# Designing a minibinder for an ELMO domain-containing protein

How can a small protein cover an oily patch on a helical surface while also satisfying the polar backbone of a glycine-rich loop beside it? That is the problem posed by this ELMO domain-containing protein from flowering plants (Mesangiospermae). All structures and binding changes described here are computed predictions, and none has been checked by measurement.

The target sequence is: MGWQGPDPSTDFRGGGFISLENLIFFAQKYPESFQRLLHKQDGTRAEWEYPFAVAGINISFLLAQMLDLQSGKPTSLAGIRFLEWLGEDERAFDNLYCVAFQMLDAQWLAKRASYMDFNDVLKSTRTQLERELALEDVFGVRDLPAYNLLRR

The 93-residue binder starts as: GIEARLERALSIAERWRERLAKHGITFTAEFKLDKKKGTVSSIARFRDPDDDDDVVVEVPPADINNDDALDDFFDKTDYAFALKAFDLLLKIL

Modelled complex:
Amino acid sequence: MGWQGPDPSTDFRGGGFISLENLIFFAQKYPESFQRLLHKQDGTRAEWEYPFAVAGINISFLLAQMLDLQSGKPTSLAGIRFLEWLGEDERAFDNLYCVAFQMLDAQWLAKRASYMDFNDVLKSTRTQLERELALEDVFGVRDLPAYNLLRR
Amino acid sequence: GIEARLERALSIAERWRERLAKHGITFTAEFKLDKKKGTVSSIARFRDPDDDDDVVVEVPPADINNDDALDDFFDKTDYAFALKAFDLLLKIL
Repeated sequence: MGWQGPDPSTDFRGGGFISLENLIFFAQKYPESFQRLLHKQDGTRAEWEYPFAVAGINISFLLAQMLDLQSGKPTSLAGIRFLEWLGEDERAFDNLYCVAFQMLDAQWLAKRASYMDFNDVLKSTRTQLERELALEDVFGVRDLPAYNLLRR
Repeated sequence: GIEARLERALSIAERWRERLAKHGITFTAEFKLDKKKGTVSSIARFRDPDDDDDVVVEVPPADINNDDALDDFFDKTDYAFALKAFDLLLKIL
């Protein structure tokens, strides 16, 4: 299990620590995709690029909240479906993290974003994730359309 | 109480120490409880394999008798330590 959030009243709620495990998994499981994302186009890709570390940490927080993992009984379609996937694949959260990072990067480029737009890009990424998790022909992280953003 | 929260925070910090050590990064975390002032603060020290200088991350004191301030303190500590750990790991991975 990649996510072990603490209860709401506790310290080190787990988002920061879980994101570290997510990062290591990404680097080890999808090294080409990770390196490409980390060392993305030096030069003029954008006037200002989002900080990789800030994005990586916020994606973990976004996923944990979106999927309502602390409760263990999510009521959203996204959370319910994901919990089923997690029951069959202990790395489902880590794999979804990698997809979400790629989604955020693609949204950033599509919007020609700047540092003022980071929160908007996070919101768009959440919307895209919720939409893809709701697709009737998706039965696991590998079935998400955005999974194609990763290299095997 | 504050003692239980600190015990949990130190347990999580030990997991960080073990994880980061596998990548050659030395990590220590200290929480300073000042019972006279009724405050808690935190400090982490990082040292990566390519730099002999310690990197220090500090979170200012928070009132242990104000639940909102205390929650904010631990959230800030989590985020600040994570951000620096992330930056250091990215140089290695």

The binder meets the target with two helices. Each round applies mutations to the parent sequence, the best design so far. Mutated positions belong to the binder, and the residues they contact belong to the target.

## Round 1: R8E/W16M

What happens when Arg8, which rests on target Thr10, reverses its charge and Trp16, against Gly16, Phe17 and Leu20, becomes methionine?

The variant outperforms the start in silico and becomes the parent sequence. Glu8 forms a salt bridge with target Arg13, and Met16 keeps Phe17 and Leu20, although packing on target Phe12 is lost elsewhere. The charge pairing may help, but neither mutation is tested alone.

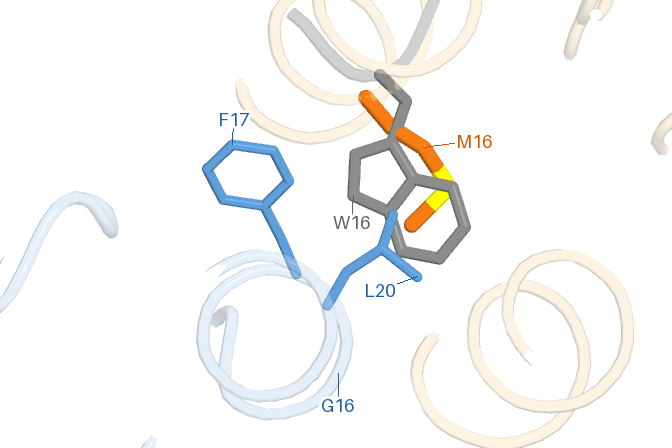
W16M beside target Gly16, Phe17 and Leu20, with the old side chain gray, the new one orange and target residues blue. The close-ups each come from a single predicted structure, whose polar contacts are dashed; the text goes by what most predictions agree on, which may be fewer bonds.

## Round 2: R19Q/Y79H

Arg19 pairs with target Glu21 and touches Ile24, while Tyr79 lies on Ile57. How do glutamine and histidine compare?

They perform about equally in silico, and the parent sequence stays. Gln19 keeps Ile24 without the salt bridge, and His79 only grazes Ile57, suggesting that neither weakened interaction is decisive.

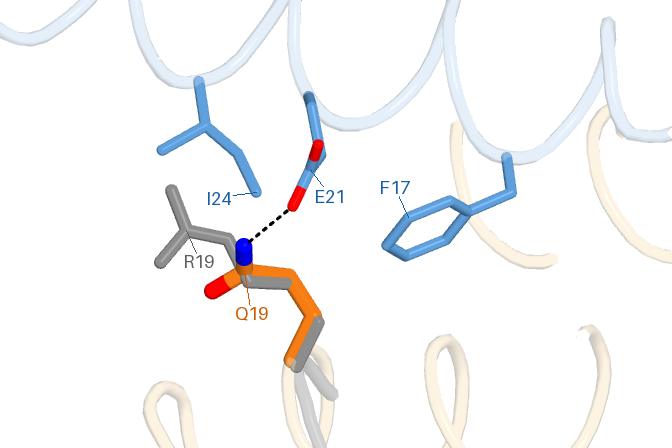
R19Q with target Phe17, Glu21 and Ile24.

## Round 3: I12L/L89W

What if Ile12, next to target Gly14, becomes leucine and Leu89, on Leu20 and Ile24, becomes tryptophan?

This pair underperforms by a wide margin in silico and is dropped. Leu12 keeps Gly14. Trp89 leaves Leu20 and spans Leu23, Ile24, Ala27 and Phe34, while binder Ala85 loses Leu20 and binder Leu90 and Leu93 lose Leu23. The large ring probably displaces its neighbors.

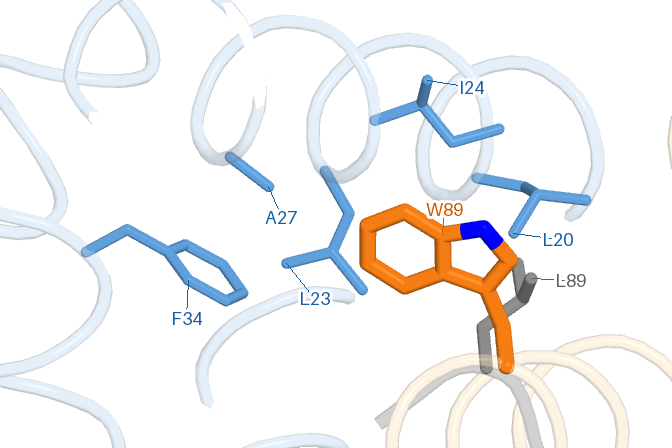
L89W among target Leu20, Leu23, Ile24, Ala27 and Phe34.

## Round 4: E8D/L83Y/L89Y

Glu8 pairs with target Arg13, Leu83 covers Ala53, Val54 and Ile57, and Leu89 touches Leu20 and Ile24. What do aspartate and two tyrosines do?

In silico they underperform, leaving the parent sequence unchanged. Asp8 retains the salt bridge and Tyr83 keeps the same partners. Tyr89, like tryptophan, shifts toward Leu23 and Ala27, and binder Leu93 loses both, again hinting at crowding.

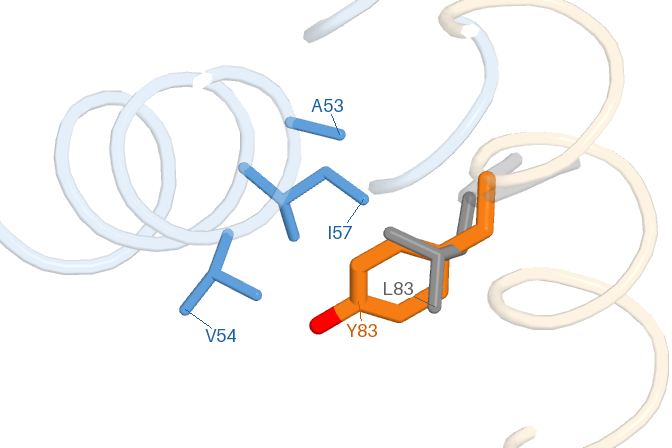
L83Y against target Ala53, Val54 and Ile57.

## Round 5: R5W/H23W/D87Y

Arg5 sits near the like charge of target Arg13, His23 skims Ile24, and Asp87 brushes Ala53. What follows if all three become large aromatics?

The design holds level in silico and is not kept. Trp5 lies against Arg13 and Tyr87 against Ala53, while Trp23 only grazes Ile24 and Gln28. Binder Leu89 loses Leu20, so small gains and losses may cancel.

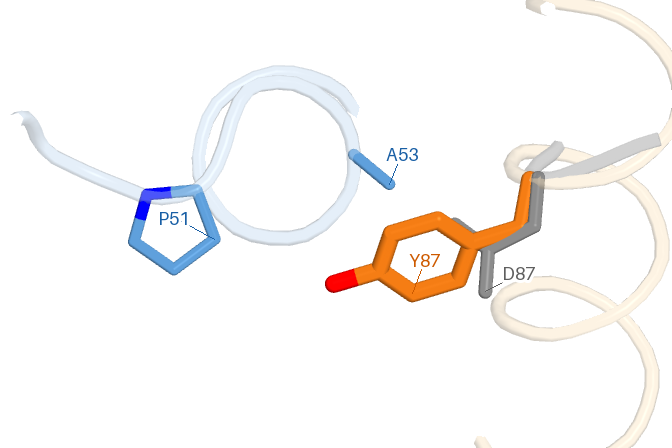
D87Y near target Pro51 and Ala53.

## Round 6: R15Y/L90E

How does the binder respond when Arg15, on target Phe17, becomes tyrosine and Leu90, against Leu23, Phe52 and Ala53, becomes glutamate?

It underperforms severely in silico, and both mutations are discarded. Tyr15 keeps Phe17 and hydrogen-bonds to Glu21. Glu90 loses Leu23 and Ala53 and sits against Leu38 and Phe52. Stripping water from a charge in such oily surroundings is probably costly, though Tyr15 may share the blame.

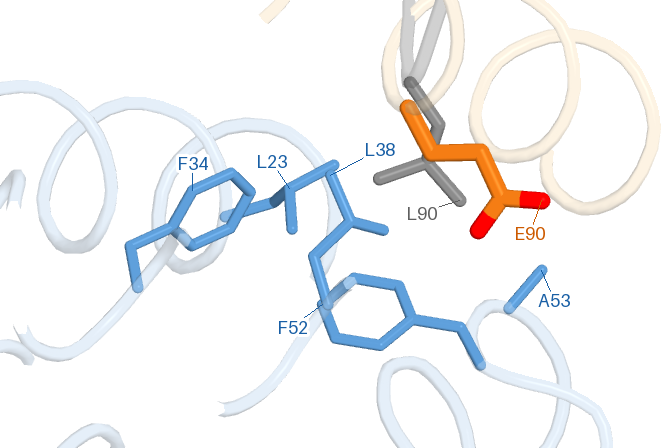
L90E among target Leu23, Phe34, Leu38, Phe52 and Ala53.

## Round 7: M16Q/A82I

Met16 lies on target Phe17 and Leu20, and Ala82 meets Gly16. What comes of making the first polar and the second bulkier?

The result underperforms in silico and is set aside. Ile82 adds Ile57, but Gln16 loses Leu20 and scarcely reaches Phe17. Binder Asp78 also loses its hydrogen bond to the Gly16 backbone. These losses plausibly outweigh the added packing.

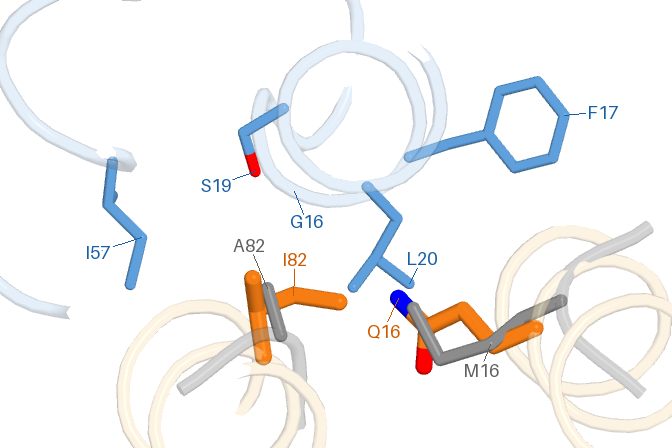
A82I and M16Q with target Gly16, Phe17, Ser19, Leu20 and Ile57.

## Round 8: R15P/M16P

Arg15 and Met16 both touch target Phe17, and Met16 also reaches Leu20. What happens with proline at both positions?

The double proline underperforms in silico, so the parent sequence stands. Pro15 has no stable partner and Pro16 keeps only Phe17, though binder Phe27 and Phe81 now reach that ring. Proline lacks the backbone NH needed within a helix, so the first helix probably distorts.

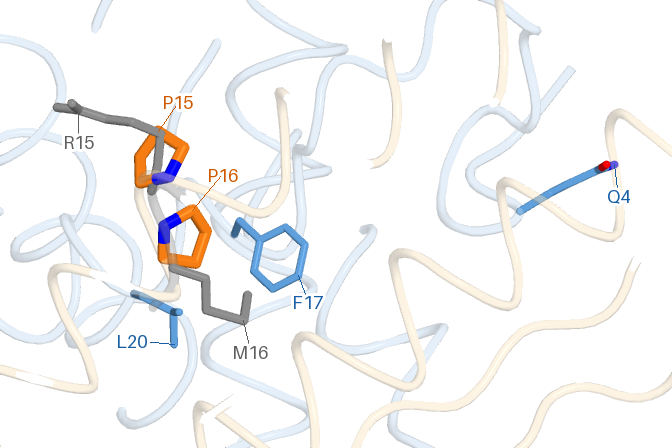
R15P and M16P near target Gln4, Phe17 and Leu20.

## Round 9: D78N/F86L

Asp78 hydrogen-bonds to the backbone of target Gly15 and Gly16, while Phe86 sits among Ser19, Leu20, Leu23, Ala53, Gly56 and Ile57. How do asparagine and leucine fare?

Together they underperform in silico and are not carried forward. Asn78 loses the hydrogen bonds and merely skims the loop, while Leu86 falls short of Gly56. A looser loop or an underfilled pocket could be responsible.

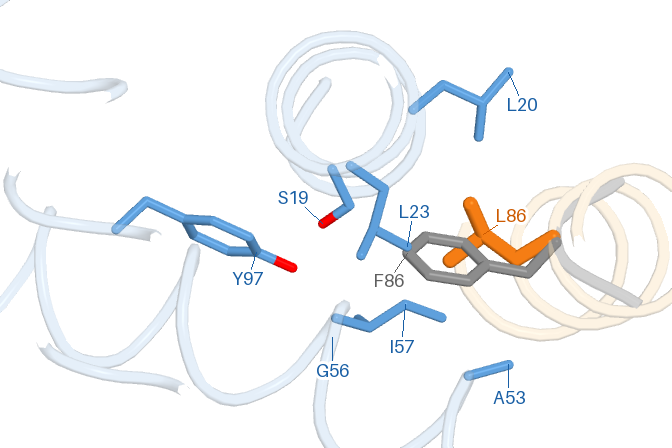
F86L with target Ser19, Leu20, Leu23, Ala53, Gly56, Ile57 and Tyr97.

## Round 10: H23F/F46Y

His23 only brushes target Ile24, and Phe46, on a strand, has no lasting target contact. What do phenylalanine and tyrosine change?

This version outperforms the parent sequence in silico and replaces it. Phe23 settles on Ile24, Tyr46 remains outside the interface, and binder Tyr79 picks up target Gly5 and Pro6. A nonpolar ring that fits against Ile24 is a plausible reason, although Tyr46 could act through the fold.

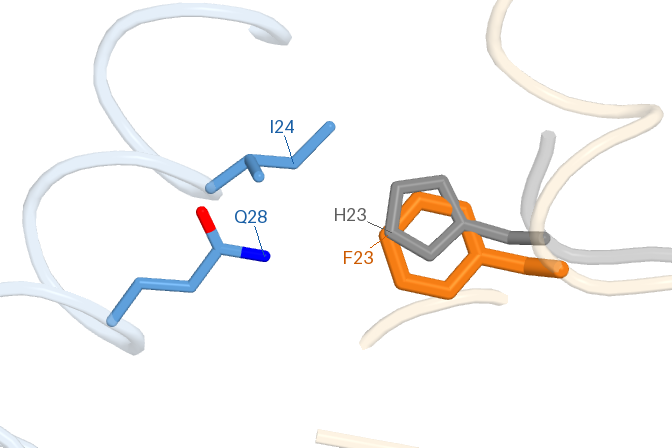
H23F beside target Ile24 and Gln28.

## Round 11: D78Q/L93Y

Asp78 holds the backbone of target Gly15 and Gly16, and the terminal Leu93 touches Leu23, Ala27 and Phe34. What if they become glutamine and tyrosine?

The design underperforms sharply in silico and is dropped. Gln78 preserves the hydrogen bonds. Tyr93 keeps a backbone hydrogen bond to Gln35 but loses Leu23, and binder Tyr79 loses Gly5 and Pro6. Lost packing or the missing charge may matter, but the contacts do not explain so large a fall.

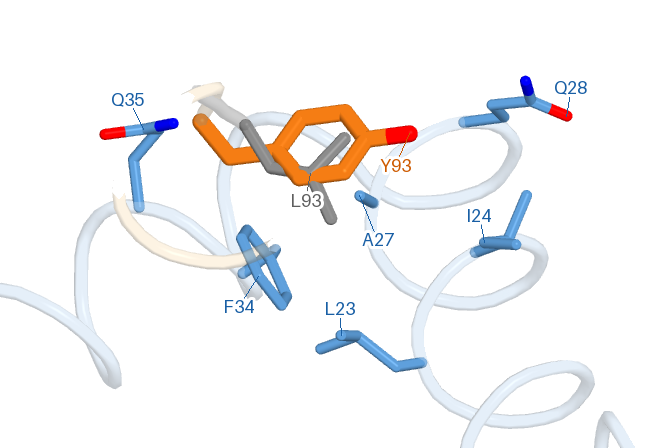
L93Y with target Leu23, Ile24, Ala27, Gln28, Phe34 and Gln35.

## Round 12: R15Y/A85Y

How do tyrosines perform in place of Arg15, on target Phe17, and Ala85, on Leu20?

They greatly underperform in silico, and neither is kept. Tyr15 contacts Trp3, Phe17 and Glu21, and Tyr85 hydrogen-bonds to the backbone of Gly16 and Leu20. Binder Phe86, however, loses Leu20, suggesting that Tyr85 crowds it. Tyr15 is also suspect, since both designs carrying it fall steeply.

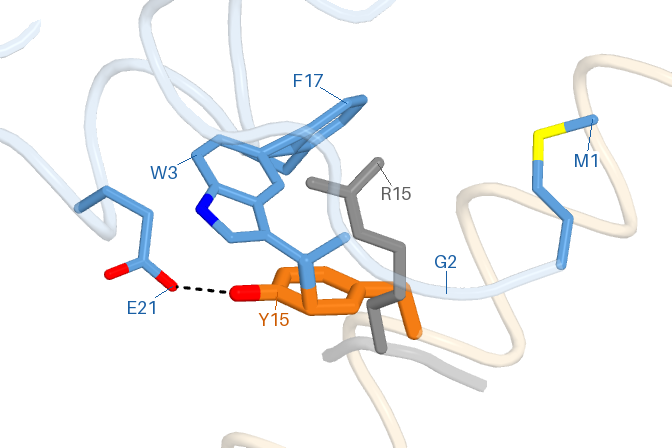
R15Y near target Met1, Gly2, Trp3, Phe17 and Glu21.

## Round 13: A82E/F86M/D87E

Ala82 meets target Gly16, Phe86 fills the pocket between Leu20 and Ile57, and Asp87 skims Ala53. What do two glutamates and a methionine bring?

The trio outperforms in silico and becomes the parent sequence. Glu82 hydrogen-bonds to the backbone of Ile18, Ser19 and Leu20, Met86 keeps every pocket partner, and Glu87 remains marginal. Binder Glu8 loses its salt bridge. Glu82 probably caps the start of the target helix, where free NH groups welcome a carboxylate, though its share is not isolated.

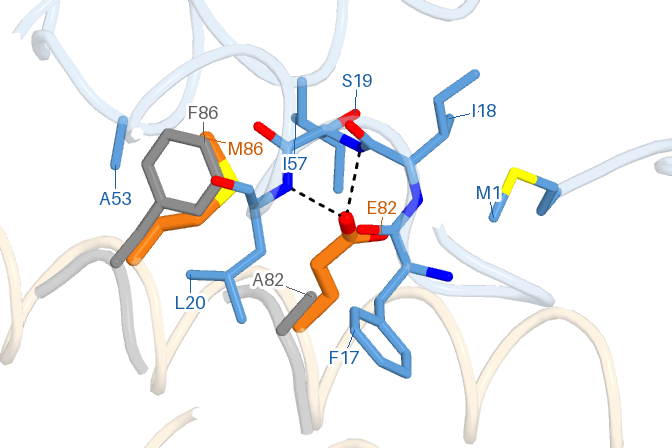
F86M and A82E with target Met1, Phe17, Ile18, Ser19, Leu20, Ala53 and Ile57.

## Round 14: D75E/M86F

What happens when Asp75, which has no steady partner, becomes glutamate and Met86, between target Leu20 and Ile57, returns to phenylalanine?

In silico this underperforms heavily, so the parent sequence is retained. Glu75 finds no partner either, and Phe86 adds Phe52. Binder Glu82 gains a hydrogen bond to Ser19 but loses its bond to the Leu20 backbone. The rigid ring, tolerated beside Ala82, may disturb the glutamate cap.

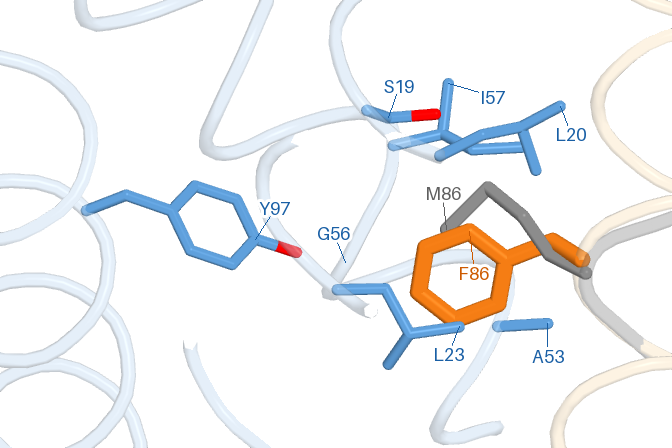
M86F with target Ser19, Leu20, Leu23, Ala53, Gly56, Ile57 and Tyr97.

## Round 15: I12N/R15H

Ile12 lies along target Gly15, Gly16 and Phe17, while Arg15 bonds to the Gly15 backbone and touches Phe17. How do asparagine and histidine compare?

They roughly match the parent sequence in silico and are not adopted. Asn12 keeps Gly15 and Phe17, His15 hydrogen-bonds to Glu21, and binder Met16 and Leu89 regain Leu20. This edge appears to accept alternative contacts.

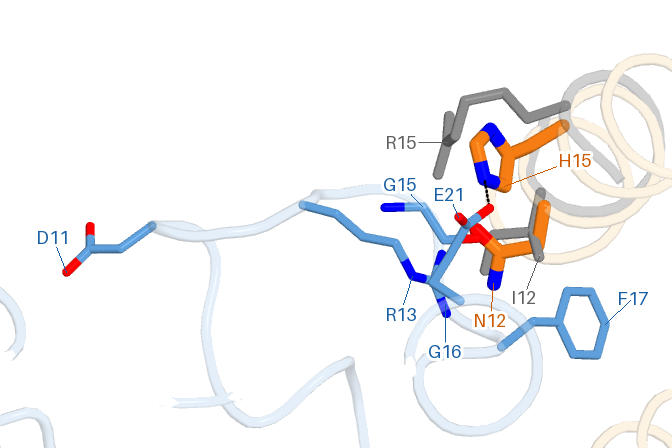
I12N and R15H with target Asp11, Arg13, Gly15, Gly16, Phe17 and Glu21.

## What does this target want from a binder?

The best design comes from round 13 and carries R8E/W16M/H23F/F46Y/A82E/F86M/D87E. It far outperforms the start in silico, with a confidently predicted interface.

Its sequence is: GIEARLEEALSIAERMRERLAKFGITFTAEFKLDKKKGTVSSIARYRDPDDDDDVVVEVPPADINNDDALDDFFDKTDYAFELKAMELLLKIL

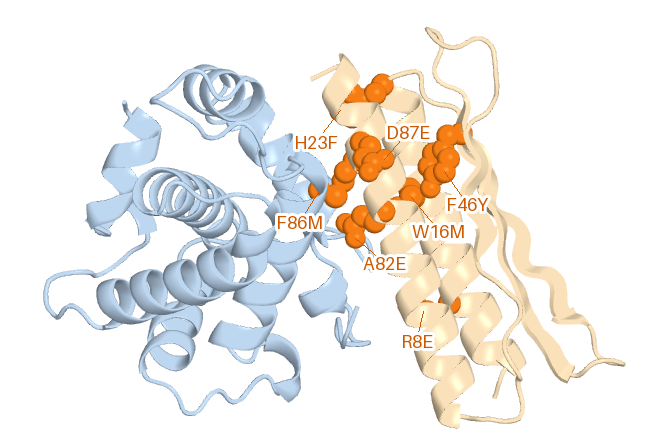
The final complex, with the target pale blue, the binder pale orange and side chains that differ from the start as orange spheres.

The predictions favor a second binder helix that combines a backbone cap with snug nonpolar packing. Glu82 meets the target backbone from Ile18 to Leu20, and flexible Met86 fills the adjacent pocket. Leucines at binder positions 83, 89, 90 and 93 cover the patch that includes target Leu23, Ile24, Phe52, Ala53 and Ile57, while small Ala85 sits on Leu20. On the first binder helix, the predictions favor nonpolar Met16 against target Phe17 and Phe23 against Ile24. Binder positions 12, 19 and 87 appear more forgiving.

Because mutations always come in groups, the warnings are inferences. The predictions disfavor large aromatics at binder positions 85, 89 and 93, a charge at 90, phenylalanine at 86 alongside Glu82, prolines within the first helix, and possibly tyrosine at 15 or neutral amides at 78. Extra contacts seem of little use when they push neighboring side chains off the target.